A tryptophan sits in the helical patch where this nanobody meets its target, an HPt domain-containing protein from Desulfuromonadia. Every structure here is a model, and each gain, loss or tie in binding is computed rather than measured.

Target: MSDTMDCIEIVVEIDSELLPIVPSFLESRWSDCALIECLLEAGNHEEISRLGHRLKGAGGSYGFDAISDIGIALERAAIRRDREAIVLATETLQNYLERVKIVYV

Starting nanobody: QVQLQESGGGLVQSGGSLRLSCAASRNILSILLVGWYRQAPGNQRELVASISNSGELIYVDSVKGRFTISRDIAENTVYLQMNSLNPEDTAVYYCKGAVTEGSRLRTYWGKGTQVTVSS

Folding the sequences together gives this model.
Amino acid sequence: MSDTMDCIEIVVEIDSELLPIVPSFLESRWSDCALIECLLEAGNHEEISRLGHRLKGAGGSYGFDAISDIGIALERAAIRRDREAIVLATETLQNYLERVKIVYV
Amino acid sequence: QVQLQESGGGLVQSGGSLRLSCAASRNILSILLVGWYRQAPGNQRELVASISNSGELIYVDSVKGRFTISRDIAENTVYLQMNSLNPEDTAVYYCKGAVTEGSRLRTYWGKGTQVTVSS
């Protein structure tokens, strides 16, 4: 398929000591995207809030500040039971994961 | 790509039990989330229960305590044990799988299996 729009790559520099775990870490974030959608269908905002809190912490621990920011937004949206904000946060996470490129330093 | 095939539906009396199976065409641990959905006549397809590749379980309130989702990794199969069935559980039950393909999230559905609960 022709890509007529420049994809903005999101370059993230990660400590090379984390190389063995980063692929699995990112795969879990794809799982989070599917889980959030499912939890929202179930009306389980409490669990979405917990997931957002874990995402905030995990992002910071692994040097993915953008993922940590998404976790904060998701946690706040879930506490407010704000469906549109939860959907937006989930879409932001999906878009990030589609564009992130890891450079190990 | 994932192929999903449901089985185990049928006719059961109110209060009875059924176990649905969803056989996957690839390693179940490579599927991020497997869920059961149902659709009664005149309604939209709705979530029933899901299990993630890491084993996290999701249930809608209407089935909590009655339905159990589980998996058998060696057989690449996800199960939905349905107990204490009532006529409101009558629906076509579909298996849904979510995977990543080409850095995108994609969803696949089975063809469905009919569950009918008589009063």

Numbering runs sequentially along each chain, without an antibody scheme. That tryptophan is target W30, initially touched by the binder's L32, T100 and L105. Each mutant swaps binder residues in the best design so far and is compared with it.

## Four swaps across the loops

What happens to affinity with L32I, N53V, I58L and L105Y?

Result: Predicted affinity falls sharply. Binder L32 and L105 originally flank target W30, I58 rests on target L35, C38 and L39, and N53 grazes target S31. The mutant has no reliable pose, and no single swap can be blamed.

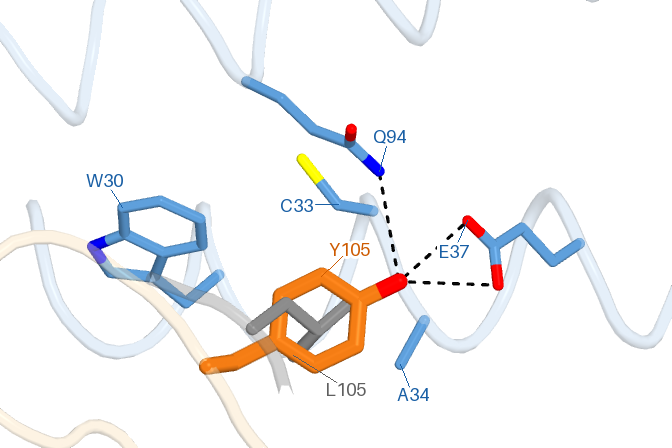
L105Y near target W30, C33 and A34, with the old side chain gray, the new one orange and target residues blue. Dashes in these pictures mark polar contacts in a single prediction; a bond that most other predictions lack is treated as absent in the text.

## Reworking CDR3

Does binding go down after A98D, T100L, R104N and L105I?

Result: Yes, it is predicted to drop. L100 still meets target W30 and D98 settles against target A34, but I105 loses A34 and N104 makes no lasting contact. Those losses may contribute, though the swaps are not tested separately.

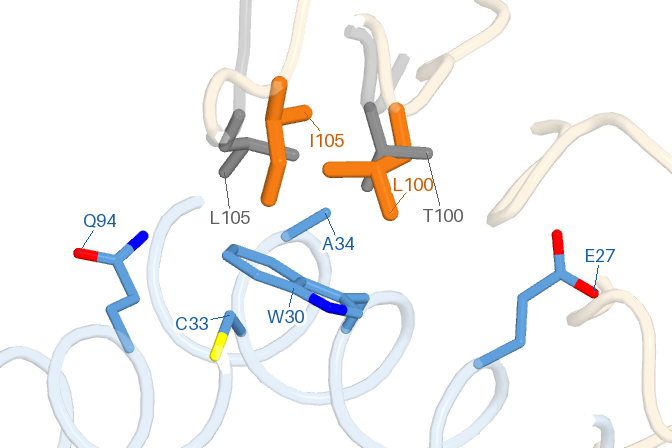
L105I and T100L beside target W30 and A34.

## Serine at 53

What does N53S do to affinity?

Result: It leaves predicted affinity about the same. This CDR2 asparagine only brushes target S31, and serine makes no stable contact, so there is probably little to lose. The design keeps N53.

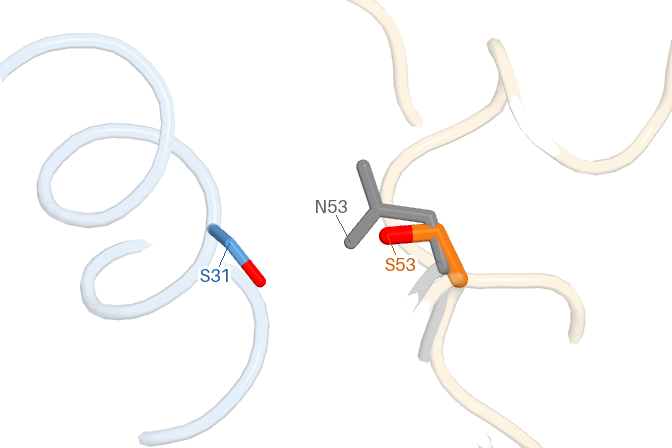
N53S beside target S31.

## Tyrosine at 50

Up, down or flat: where does S50Y take binding?

Result: Far down, by prediction. The small CDR2 serine lightly touches target C38. With tyrosine, no convincing pose emerges, suggesting too little room for a ring.

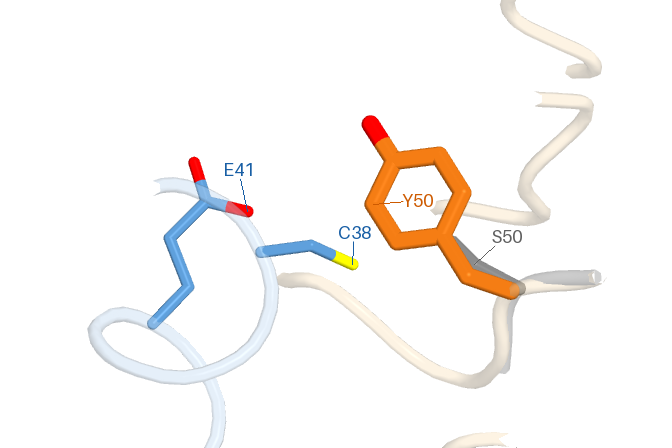
S50Y, laid onto the earlier design's pose, near target C38 and E41.

## Asparagine at 33

Is L33N tolerated without loss of affinity?

Result: No, predicted affinity is lost. In CDR1, leucine nestles against target A34, L35 and C38. Asparagine merely skims A34 and C38, and binder L105 loses A34 too. A polar amide seems a poor match for this greasy patch.

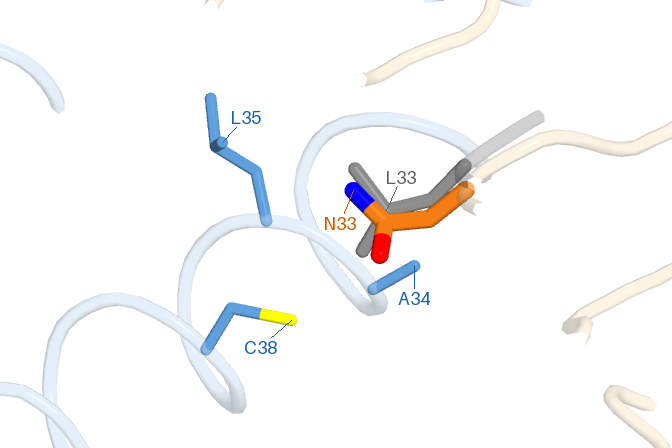
L33N facing target A34, L35 and C38.

## Asparagine at 103

What happens to affinity when S103N is introduced?

Result: Predicted affinity rises. The CDR3 serine only grazes target W30 and E98. Asparagine lies against E98 and hydrogen-bonds to its backbone, probably thanks to its longer polar reach. S103N is carried forward.

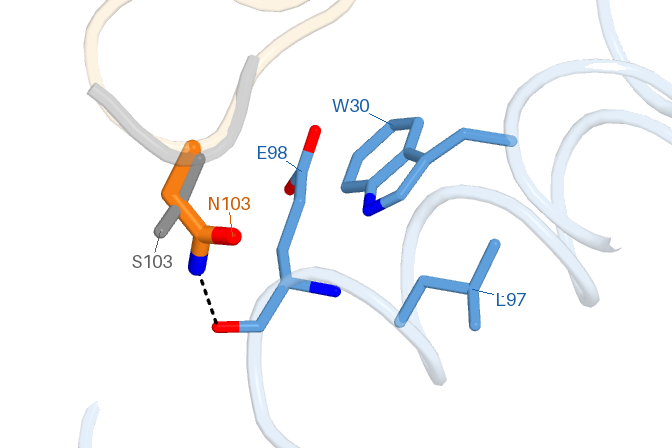
S103N near target W30, L97 and E98.

## CDR2 swaps with a methionine

Does binding weaken with S50T, N53L, Y59F and L105M?

Result: Yes, modelled binding weakens. T50 presses on target C38, L53 reaches target E27 and S31, and M105 adds target C33, while F59 stays out of contact. But binder L33 and I58 both lose C38, which may outweigh the gains.

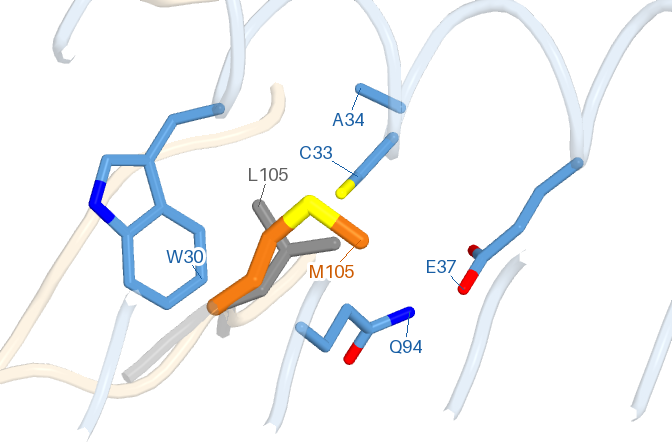
L105M beside target W30, C33 and A34.

## Tyrosine and three polar swaps

What do L33Y, E56S, N103S and R104Q do to affinity?

Result: They greatly reduce predicted affinity, leaving no dependable pose. The swaps replace the leucine on target C38, undo S103N, and remove the charges pairing binder E56 with target R54 and binder R104 with target E98. Any of these could matter.

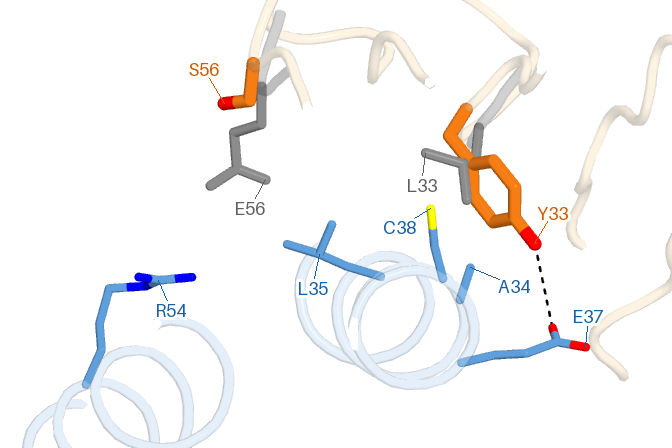
L33Y and E56S near target A34, L35, C38 and R54.

## Leucine at 103

Does N103L send binding up, down or nowhere?

Result: Steeply down, in the prediction. Leucine is about the size of asparagine, but its side chain cannot hydrogen-bond to the backbone of target E98, and it hardly touches E98 or W30. Polarity and fit appear to matter more than bulk.

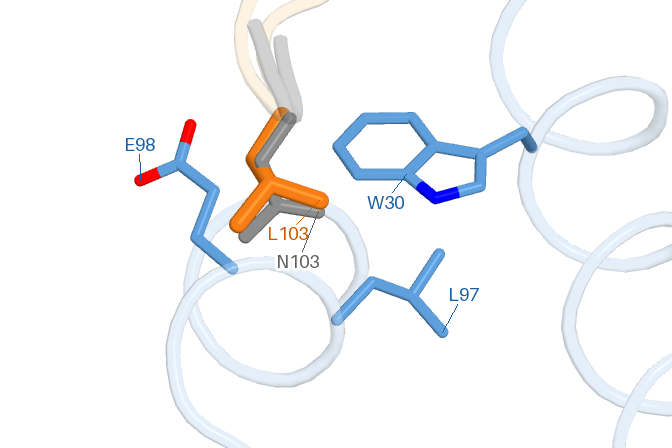
N103L near target W30, L97 and E98.

## Aspartate at 33

Can the binder take L33D without losing affinity?

Result: No, the predicted loss is large, and no credible pose remains. Aspartate puts a charge where leucine covers target A34 and C38, and burying it on a nonpolar surface is likely costly.

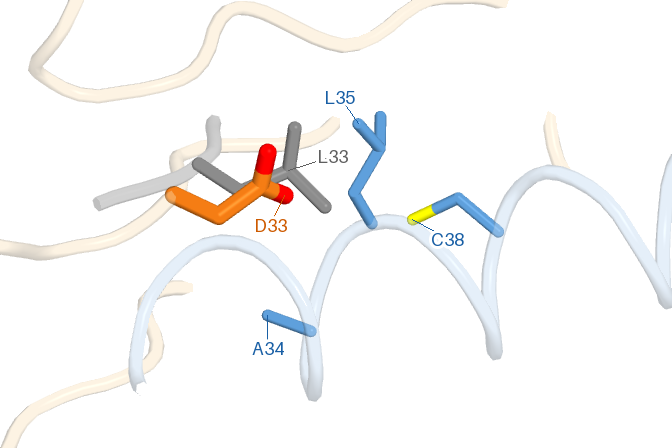
L33D facing target A34, L35 and C38.

## Arginine and three nonpolar swaps

What happens to affinity with V34I, S52R, I58V and L105M?

Result: Predicted affinity rises. Where S52 only brushed target L35, R52 rests on it and forms a salt bridge with target D32, though close to the positive target R54. V58 keeps target C38 and L39, M105 keeps target W30 and A34, and binder I34, like the valine, has no lasting contact.

Elsewhere, binder L32 and N53 gain hydrogen bonds to target S31, and binder L47 gains one to target E41 as Y37 loses its own. All four swaps are carried forward, with no way to divide the credit.

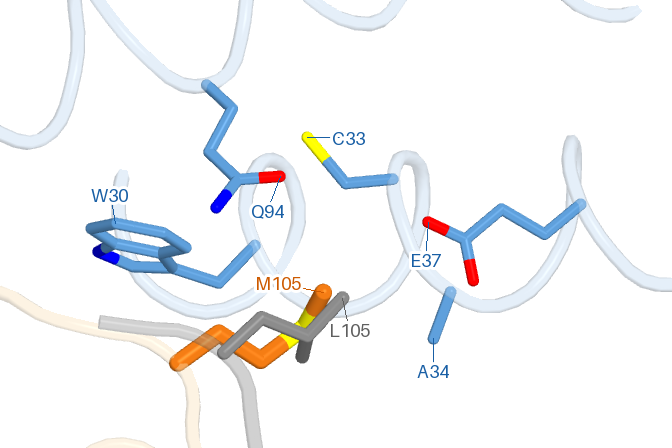
L105M among target W30, C33, A34 and E37.

## Asparagine at 52

Does binding go down after R52N?

Result: No, it is predicted to go up instead. The salt bridge to target D32 disappears, but so does the like-charge encounter with target R54. Asparagine hydrogen-bonds to target S31, while binder E56 settles onto target L35, albeit near the negative D32. A neutral group may suit these mixed charges better. N52 is kept.

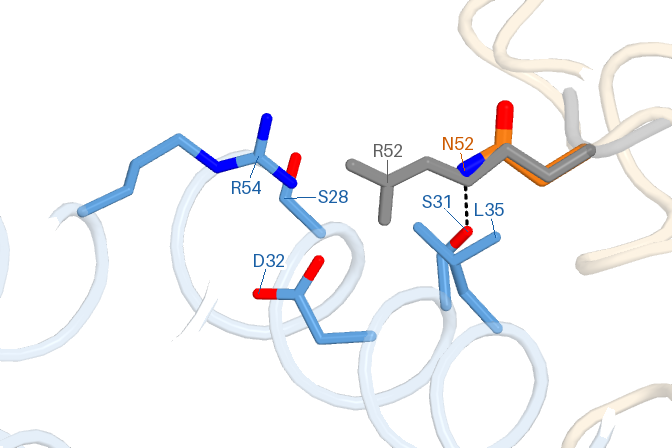
R52N near target S31, D32, L35 and R54.

## Tryptophan at 33

What does L33W do to affinity?

Result: It sharply reduces predicted affinity. Tryptophan touches target A34 and C38 but loses L35. Binder Y37 regains its hydrogen bond to target E41, yet L47 loses its own, and binder L32 and N52 lose theirs to target S31. The large ring probably shifts the interface.

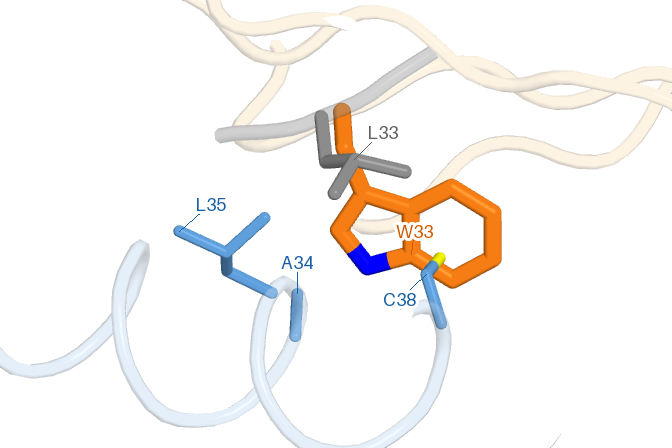
L33W facing target A34, L35 and C38.

## Phenylalanine at 32

Up, down or flat for L32F?

Result: Down, as modelled. Phenylalanine still lies on target W30 and S31, but this position's backbone hydrogen bond to S31 goes, and binder L33 slips off target L35. The ring may push CDR1 out of place.

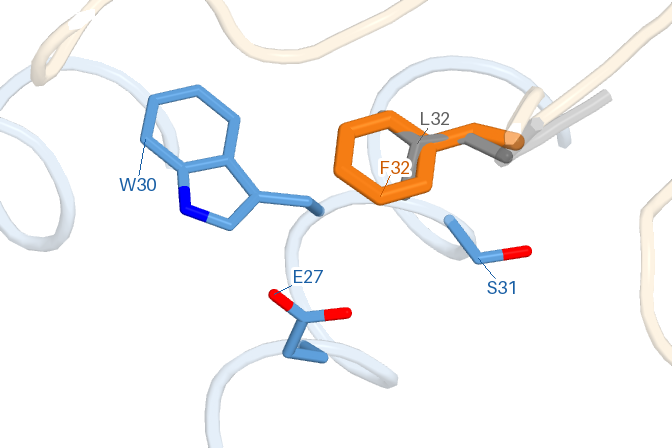
L32F beside target E27, W30 and S31.

## Methionine at 50

Is S50M tolerated?

Result: No, computed affinity declines. Serine now sits against target C38, and methionine reaches both C38 and L35. However, binder L33 loses those same residues, and L32 loses its hydrogen bond to target S31. As with tyrosine, crowding is a plausible cause.

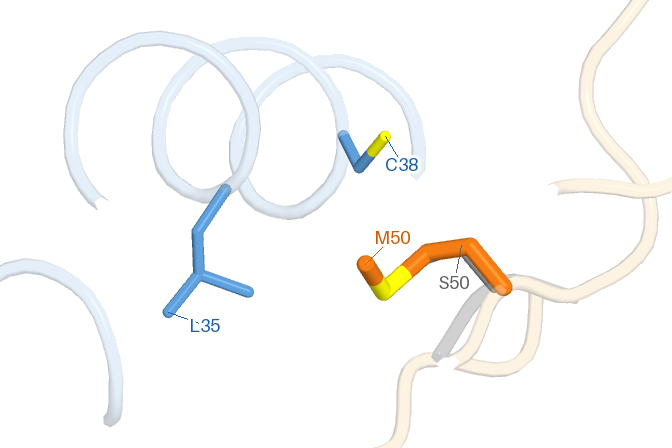
S50M beside target L35 and C38.

## Asparagine at 32

What happens to affinity when L32N is introduced?

Result: Predicted affinity plunges, and the pose becomes unreliable. Leucine offers target W30 a nonpolar surface that an amide presumably cannot replace.

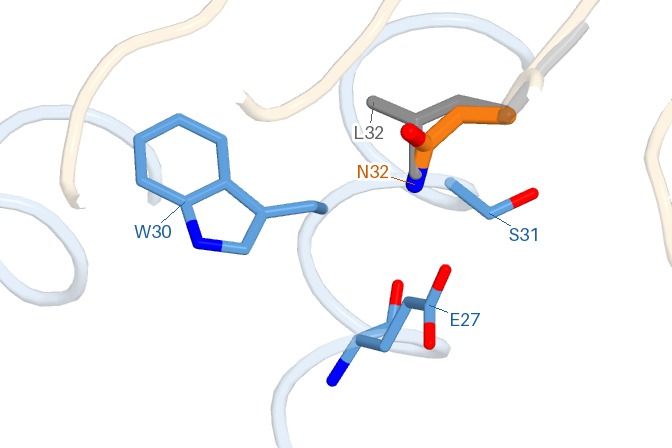
L32N, laid onto the earlier design's pose, near target E27, W30 and S31.

## What the target wants

The overall best is the R52N mutant, which differs from the start by V34I, S52N, I58V, S103N and L105M. It has a confidently modelled interface and is predicted to bind far better than the starting nanobody.

Final nanobody: QVQLQESGGGLVQSGGSLRLSCAASRNILSILLIGWYRQAPGNQRELVASINNSGELVYVDSVKGRFTISRDIAENTVYLQMNSLNPEDTAVYYCKGAVTEGNRMRTYWGKGTQVTVSS

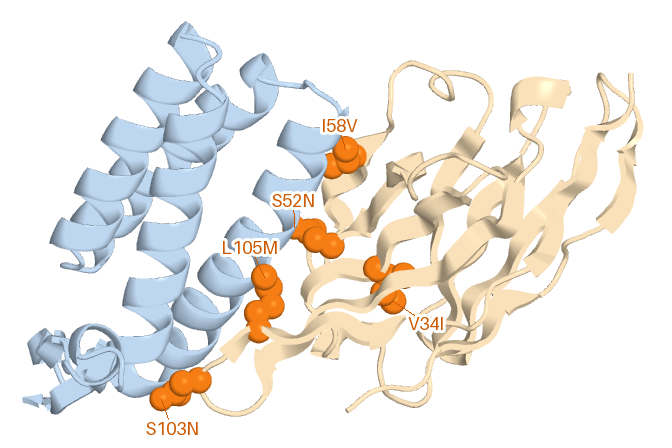
The final complex, with the target pale blue, the binder pale orange and side chains that differ from the start as orange spheres.

The predictions favor a snug nonpolar core. Binder L32 covers target W30, joined by T100 and M105, while binder L33 covers target A34, L35 and C38. Leucine fares best at both 32 and 33, with the polar and aromatic alternatives all doing worse. Binder L47, V58 and V60 extend the contact along target C38 to A42, and position 50 does best as a small serine.

Around that core, the predictions favor neutral polar groups: binder N52 and N53 hydrogen-bonding to target S31, and N103 against target E98, although its earlier backbone hydrogen bond is not seen in the final model. Binder E56 pairs with target R54, but is never tested alone. Avoid leucine at 103, prefer asparagine to arginine at 52, and be wary of extra bulk that gains a contact by displacing its neighbors.